# Nanobody design against a Ruminococcus RDAC family protein

The target, an RDAC family protein from Ruminococcus: MKALSIQEYIDLRDESREHFGVTLHLHDHCTSQYLSSDGQPFDDRYSAYLLDYFDSKKLSATISNDRTGVLILPKGL

The starting nanobody, numbered sequentially along the chain: EVQLVESGGGLVQAGGSLRLSCAASGFTGSIPMMTWYRQAPGKEREWVAAIGSKGRAVYADSVKGRFTISRDNSKNTVYLQMNSLKPEDTAVYYCNVLAKRRGGRRQEYWGQGTQVTVSS

In silico complex, binder last:
């Protein structure tokens, strides 16, 4: 199953808080994960970091329209 | 030993171009974010352009369409191509990397800065 492990989430959360000022919360579901900032919109720099982070892990990531969260799915072909 | 080596700053006439480089060495693993900041006299340091590990580039509104950030992962080097320079672009430009050295956590590292002066 391709998803963030608990340790990967913790590392991302800590890095996001310390270096980007973003506090992430994990909402784990059967077939997907969702990370949210509880209403604080992602700026452009953090969005670029985040999307490339998931690309490097071969996970599909979609930032929400209000930019307060990212939906993570296993990457297909 | 970690090192950031910046180059390419200088004096240029308005409308001119400069290309900044920053070579990062001594870090372990990939560098997930490389960012150019600038600081003009009497102002706070601000980010100008950033590029992620897979090449995704973003820009501050004040430089969009004039500046281009790129990176060469084989050399761990980030570049800032600055075109159509304005006197308002005059600042010390700083390279920033989010990176990890051996045995350490990922941290931000800063170069010493390179002066860019744009005259009328």

All structures and changes in binding described here are computational predictions, not experimental observations.

1. The first mutant changed Lys54 to Ala and Ala57 to Ile in the nanobody's CDR2. Lys54 had lain against the target's Asp52, Asp55 and Ser56, with a backbone hydrogen bond to Asp52, while Ala57 made no lasting contact. The pair was computed to be unfavorable. Ala54 kept the bond and touched Asp55, but the binder's Thr35 lost its hydrogen bond to target Arg45. Neither change could be blamed individually.

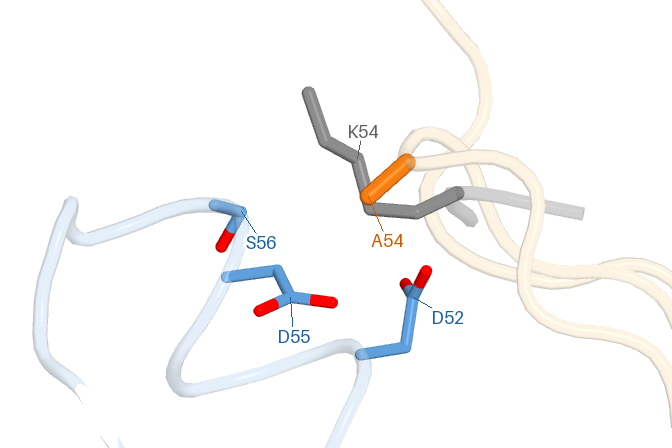
Lys54 to Ala beside target Asp52, Asp55 and Ser56, with the old side chain gray, the new one orange and target residues blue. Only one of the repeated predictions is pictured each time, with dashes for its possible hydrogen bonds; only those that persist from model to model count as bonds in the text.

2. Ser53, which made a backbone hydrogen bond to the target's Asp52, was changed to Thr. Against the running best, still the starting design, this was computed to be unfavorable. The bond survived, but those from binder Thr35, Gly55 and Glu108 to the target disappeared. The extra methyl group may have nudged the loop out of position.

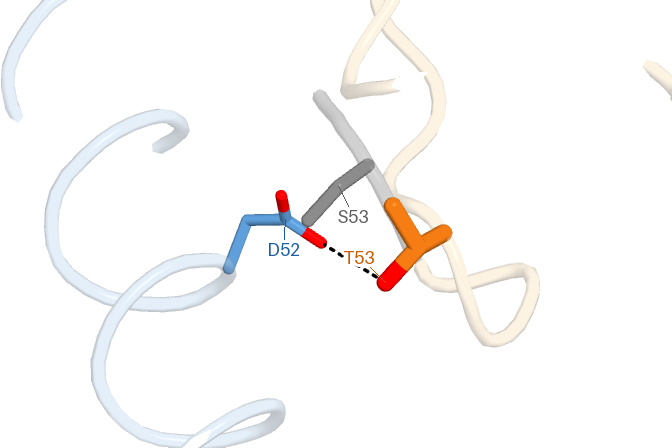
Ser53 to Thr near target Asp52.

3. Ala57 to Ile was paired with Lys100 to Arg in CDR3, neither original residue having a persistent contact with the target. The computed effect was unfavorable. The new side chains also stayed clear, and contacts elsewhere were both gained and lost, offering no clear explanation.

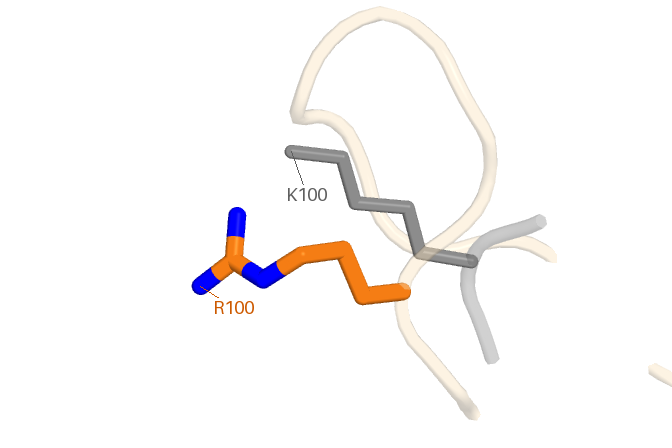
Lys100 to Arg, with no target residue close enough to draw.

4. This mutant combined Lys54 to Arg, beside the target's Asp52, Asp55 and Ser56, with Arg105 to Ala, at a CDR3 residue salt-bridged to target Glu18. Together they were computed to be unfavorable. Arg54 formed a salt bridge with Asp55, but Ala105 reached nothing and binder Glu108 lost its hydrogen bond to target His19. The new ion pair apparently did not cover the losses.

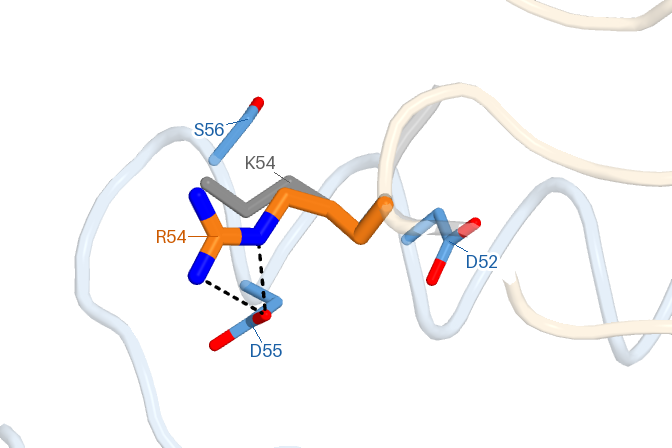
Lys54 to Arg beside target Asp52, Asp55 and Ser56.

5. Met33 to Tyr in CDR1 came with Lys54 to Arg and Arg56 to Leu. Met33 had rested on the target's Arg45, Ala48 and Tyr49, Lys54 lay by Asp52, Asp55 and Ser56, and Arg56 touched Ala48 and Leu51 while salt-bridging Asp52. The combination was computed to be unfavorable. Tyr33 hydrogen-bonded to the Arg45 backbone and Arg54 paired with Asp55. However, positions 54 and 56 both let go of Asp52, which may have outweighed those gains.

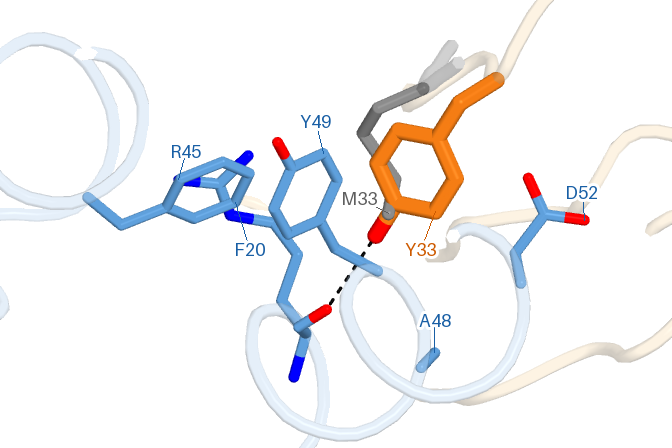
Met33 to Tyr among target Phe20, Arg45, Ala48, Tyr49 and Asp52.

6. The next changes were Met33 to Phe, Lys54 to Ala and Arg106 to Leu. Met33 sat on the target's Arg45, Ala48 and Tyr49, Lys54 by Asp52, Asp55 and Ser56, and Arg106, in CDR3, salt-bridged Glu15 and made a backbone hydrogen bond to His19. This mutant was computed to be favorable and became the running best. Phe33 kept methionine's partners, Ala54 kept its backbone bond, and Leu106 traded the salt bridge for broader contact spanning Glu15, His19 and Tyr49. Framework Tyr37 also bonded to target Arg45. Better nonpolar packing was a plausible cause, though the credit could not be divided.

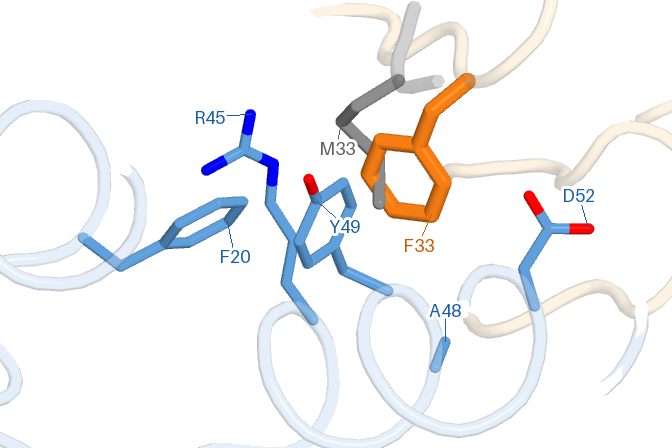
Met33 to Phe among target Phe20, Arg45, Ala48, Tyr49 and Asp52.

7. On that background came Phe33 to Tyr, Arg56 to Leu and Glu108 to Asn. Phe33 covered the target's Arg45, Ala48 and Tyr49, Arg56 lay along Ala48 and Leu51, and Glu108 grazed His19. The result was computed to be strongly unfavorable. The nanobody could not be placed reliably, so no contacts could be read. Tyr33 and Leu56 had also appeared together in mutant 5, casting suspicion on the pair.

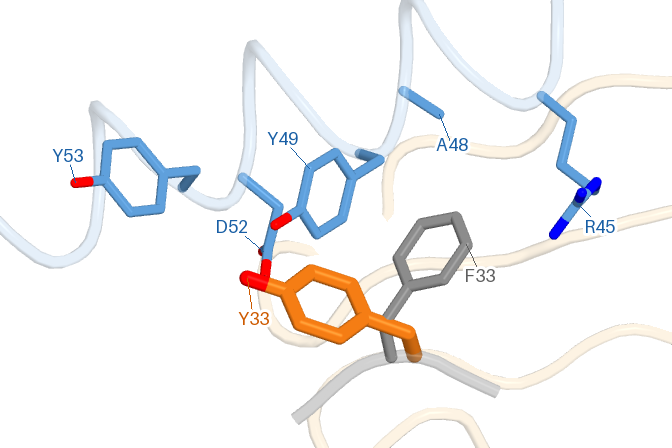
Phe33 to Tyr near target Arg45, Ala48, Tyr49, Asp52 and Tyr53.

8. Val58, a CDR2 residue resting against the target's Asp44 and Ala48, was changed to Ser. This alone was computed to be highly unfavorable. Ser58 only brushed Ala48, and binder Phe33 and Thr35 lost their hold on target Arg45, which paired with binder Glu108 instead. A polar hydroxyl probably suited this spot poorly.

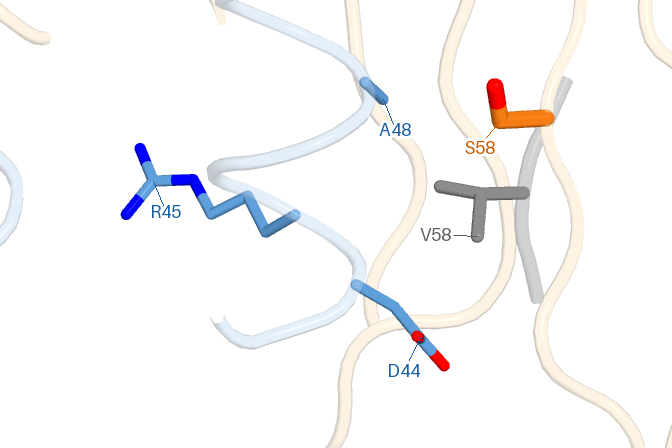
Val58 to Ser beside target Asp44, Arg45 and Ala48.

9. Phe33 to Leu and Arg56 to His altered the residues lying over the target's Arg45, Ala48 and Tyr49 and along Ala48 and Leu51, respectively. Their computed effect was strongly unfavorable, and no trustworthy binding arrangement emerged. Both replacements had less reach, so either may have left the target helix poorly covered.

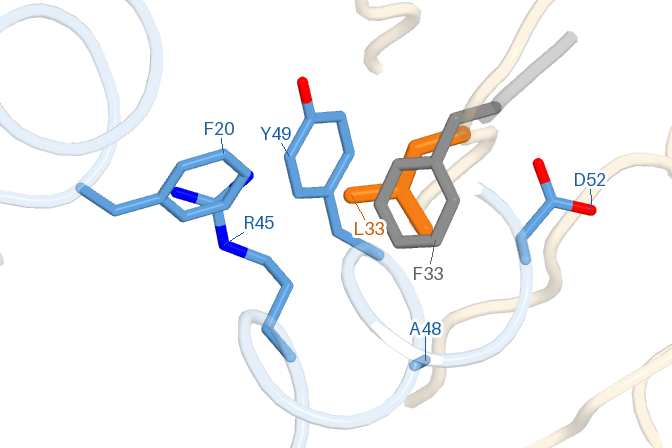
Phe33 to Leu near target Phe20, Arg45, Ala48, Tyr49 and Asp52.

10. Leu106, in contact with the target's Glu15, His19 and Tyr49, was changed to Gly. Removing the side chain was computed to be very unfavorable. Only the backbone hydrogen bond to His19 remained. That bond was evidently not enough without side-chain packing, and glycine may also have loosened the loop.

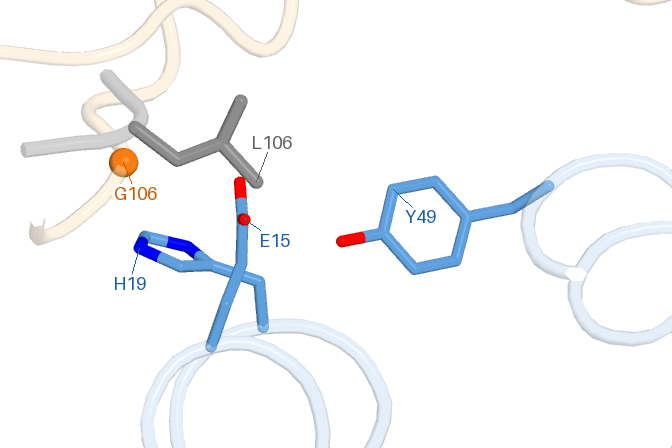
Leu106 to Gly beside target Glu15, His19 and Tyr49.

11. Leu106 to Tyr put an aromatic ring at the same site among target Glu15, His19 and Tyr49. It was computed to be strongly unfavorable, with the nanobody's position left uncertain. Since the long but flexible arginine had fitted here, the likely problem was the ring's rigid breadth.

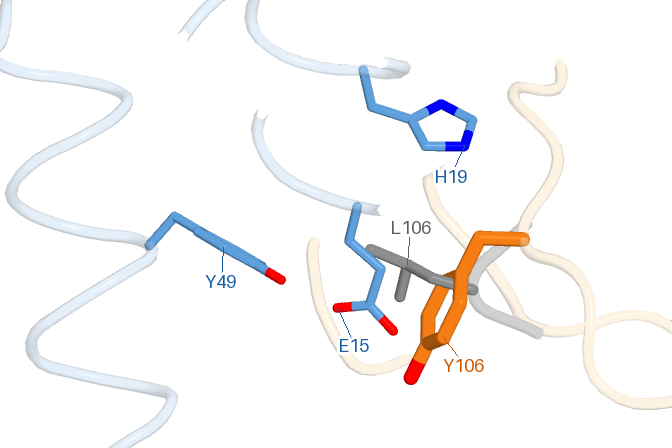
Leu106 to Tyr beside target Glu15, His19 and Tyr49.

12. Ser53 to Arg was combined with Leu106 to Tyr. Ser53 now held the target's Asp52 through both side chain and backbone, and Leu106 met Glu15, His19 and Tyr49. The mutant was computed to be markedly unfavorable. Arg53 kept only the backbone bond, while Tyr106 hydrogen-bonded to Glu15 but left His19 and Tyr49, and binder Lys100 lost its salt bridge to Glu15. Judging from mutant 11, the tyrosine could have accounted for this by itself.

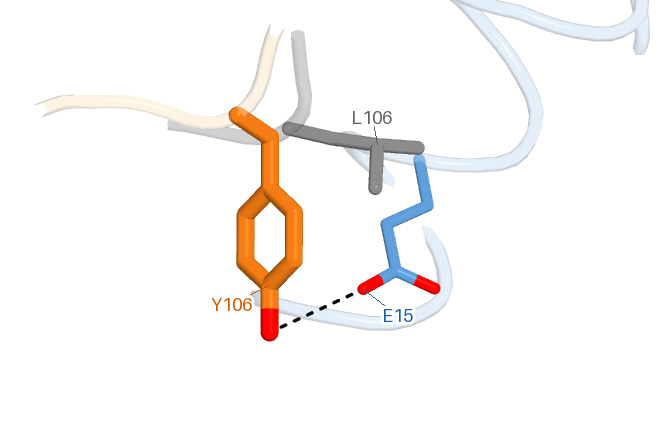
Leu106 to Tyr near target Glu15, with the old binder laid onto the new pose.

13. Thr35 to Tyr and Val58 to His accompanied Leu106 to Tyr. Thr35, in CDR1, hydrogen-bonded to the target's Arg45, Val58 touched Asp44 and Ala48, and Leu106 met Glu15, His19 and Tyr49. The set was computed to be strongly unfavorable and gave no dependable complex. The added rings may have crowded the interface, but Tyr106 obscured the effect of the other two.

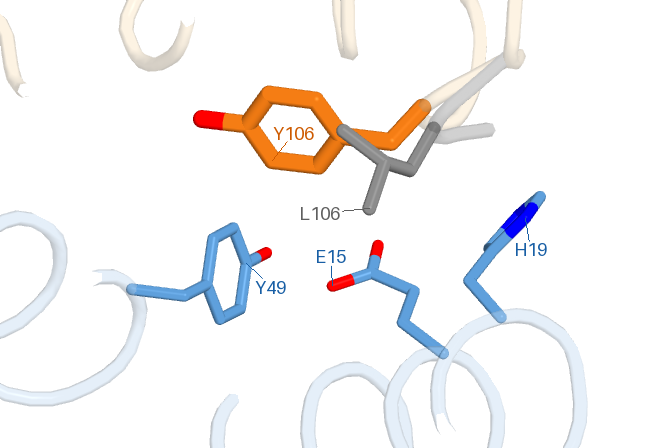
Leu106 to Tyr near target Glu15, His19 and Tyr49, with the mutant laid onto the earlier design's pose.

14. In CDR3, Leu98 to Gln was paired with Lys100 to Pro. Leu98 nestled against the target's His19, Phe20 and Tyr49, and Lys100 salt-bridged Glu15. The computed outcome was highly unfavorable. Gln98 gained a hydrogen bond to His19 but lost Tyr49, Pro100 made no contact, and binder Leu106 stopped leaning on His19. A polar amide among aromatic rings, the missing charge or proline's backbone constraint could each have contributed.

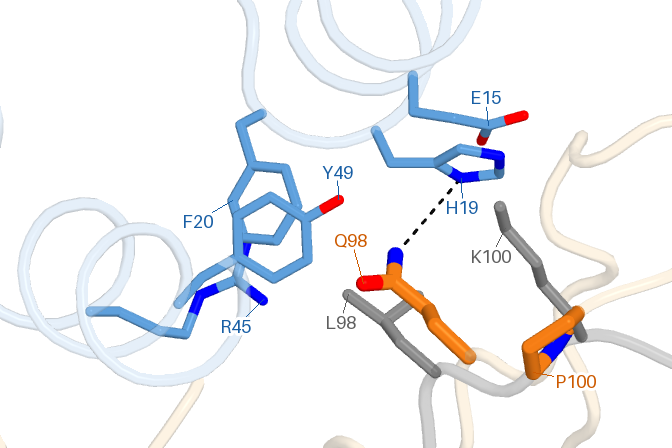
Leu98 to Gln and Lys100 to Pro near target Glu15, His19, Phe20, Arg45 and Tyr49.

15. The binder's Gly52 and Glu108, which just skimmed the target's Asp52 and His19 respectively, underwent the changes Gly52 to Leu and Glu108 to Leu. These were computed to be strongly unfavorable, and the model settled on no credible placement. There may have been no room for a side chain at position 52, although it was not tested alone.

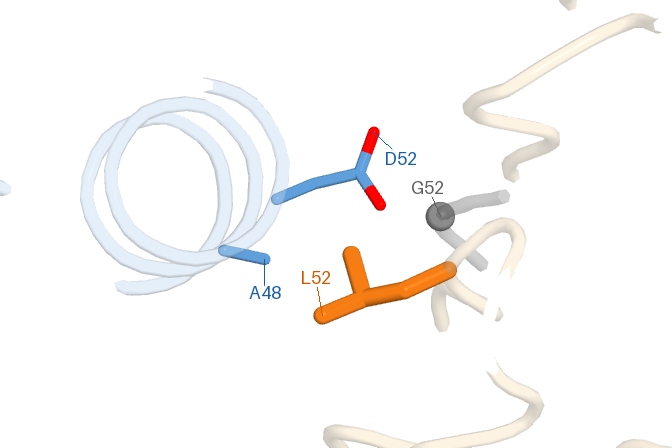
Binder Gly52 to Leu near target Ala48 and Asp52.

16. Ala57, which had no lasting contact with the target, was changed to Ile on its own. The change was computed to be favorable and was carried into the running best. Ile57 made no contact either, but neighboring Gly55 and Arg56 gained backbone hydrogen bonds to target Asp52, while some packing on Ala48 and Tyr49 was lost. The branched side chain may have steadied CDR2. In mutants 1 and 3, its companions or the different background presumably masked any benefit.

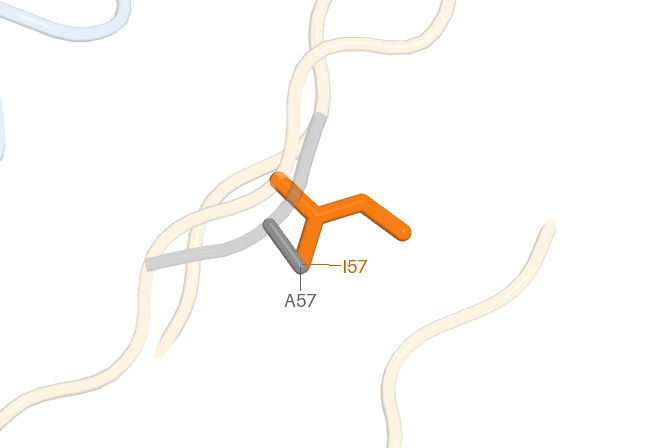
Ala57 to Ile, with no target residue close enough to draw.

17. Ser53 to Asp and Leu98 to Gln replaced a hydrogen-bond partner of the target's Asp52 and a residue seated on His19 and Phe20. The two were computed to be very unfavorable, leaving the binding mode unresolved. Asp53 would have put a negative charge beside Asp52, and Gln98 a polar group against Phe20, so either might have been responsible.

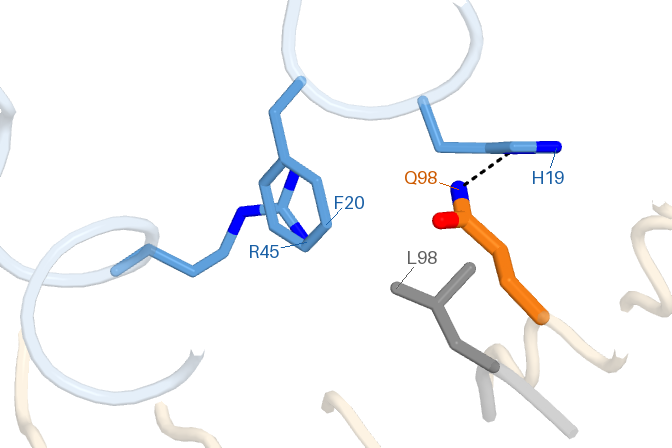
Leu98 to Gln near target His19, Phe20 and Arg45.

18. Pro32 to Ile in CDR1 was combined with Val58 to Ala. Pro32 no longer made a regular contact, while Val58 touched the target's Asp44 and Ala48. This mutant was computed to be favorable, and both changes were kept. Ile32 lightly touched Tyr49 and Asp52, and Ala58 retained Asp44. Binder Phe33 reached target Phe20, and it and Arg56 regained Ala48, suggesting a closer fit, though neither change was isolated. Alanine's acceptance hinted that serine's problem at position 58 had been polarity more than size.

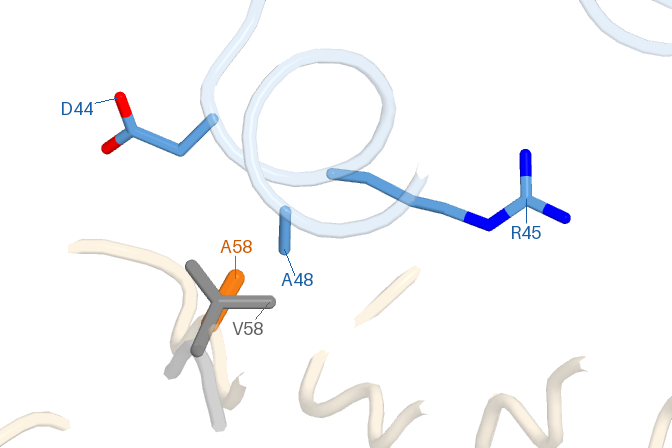
Val58 to Ala beside target Asp44, Arg45 and Ala48.

Mutant 18 was the best overall, computed to be far more favorable than the start and with a confidently predicted interface. It carried Pro32 to Ile, Met33 to Phe, Lys54 to Ala, Ala57 to Ile, Val58 to Ala and Arg106 to Leu.

Its sequence was: EVQLVESGGGLVQAGGSLRLSCAASGFTGSIIFMTWYRQAPGKEREWVAAIGSAGRIAYADSVKGRFTISRDNSKNTVYLQMNSLKPEDTAVYYCNVLAKRRGGRLQEYWGQGTQVTVSS

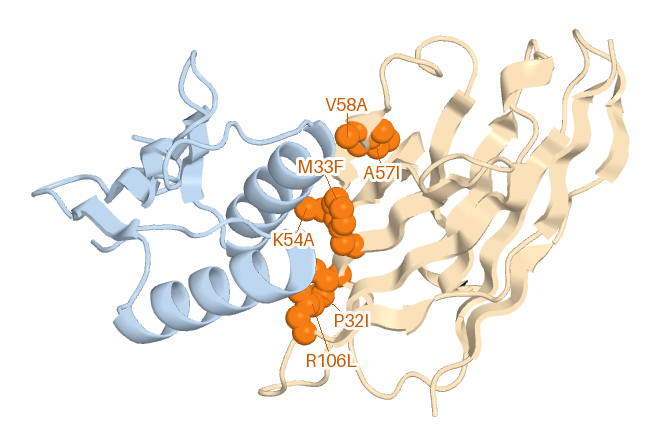
The whole final complex, with the target pale blue, the binder pale orange and side chains that differ from the start as orange spheres.

For this target, the predictions favored nonpolar cover for its largely helical face, bordered by polar contacts. Binder Phe33 spanned target Phe20, Arg45, Ala48 and Tyr49, Leu98 covered His19 and Phe20, and Leu106 met Glu15, His19 and Tyr49. Target Arg45 took hydrogen bonds from binder Thr35 and Tyr37 and rested against Trp47. Target Asp52 was held by the CDR2 backbone from positions 53 to 56 and by the Ser53 hydroxyl, perhaps helped indirectly by Ile57. Position 58 suited a small nonpolar side chain. Binder Arg56, Lys64 and Lys100 supplied positive charges for target Asp55, Asp44 and Glu15 respectively, although binder Asp61 remained close to the like charge of Asp44.

The clearest things to avoid, each predicted from a single change, were Gly or Tyr at binder position 106, Ser at 58 and, less severely, Thr at 53. Tyr or Leu at 33, Gln at 98, charged residues at 53, bulk at 35 or 52 and replacing Arg56 were disfavored only in combination, so those warnings were less certain.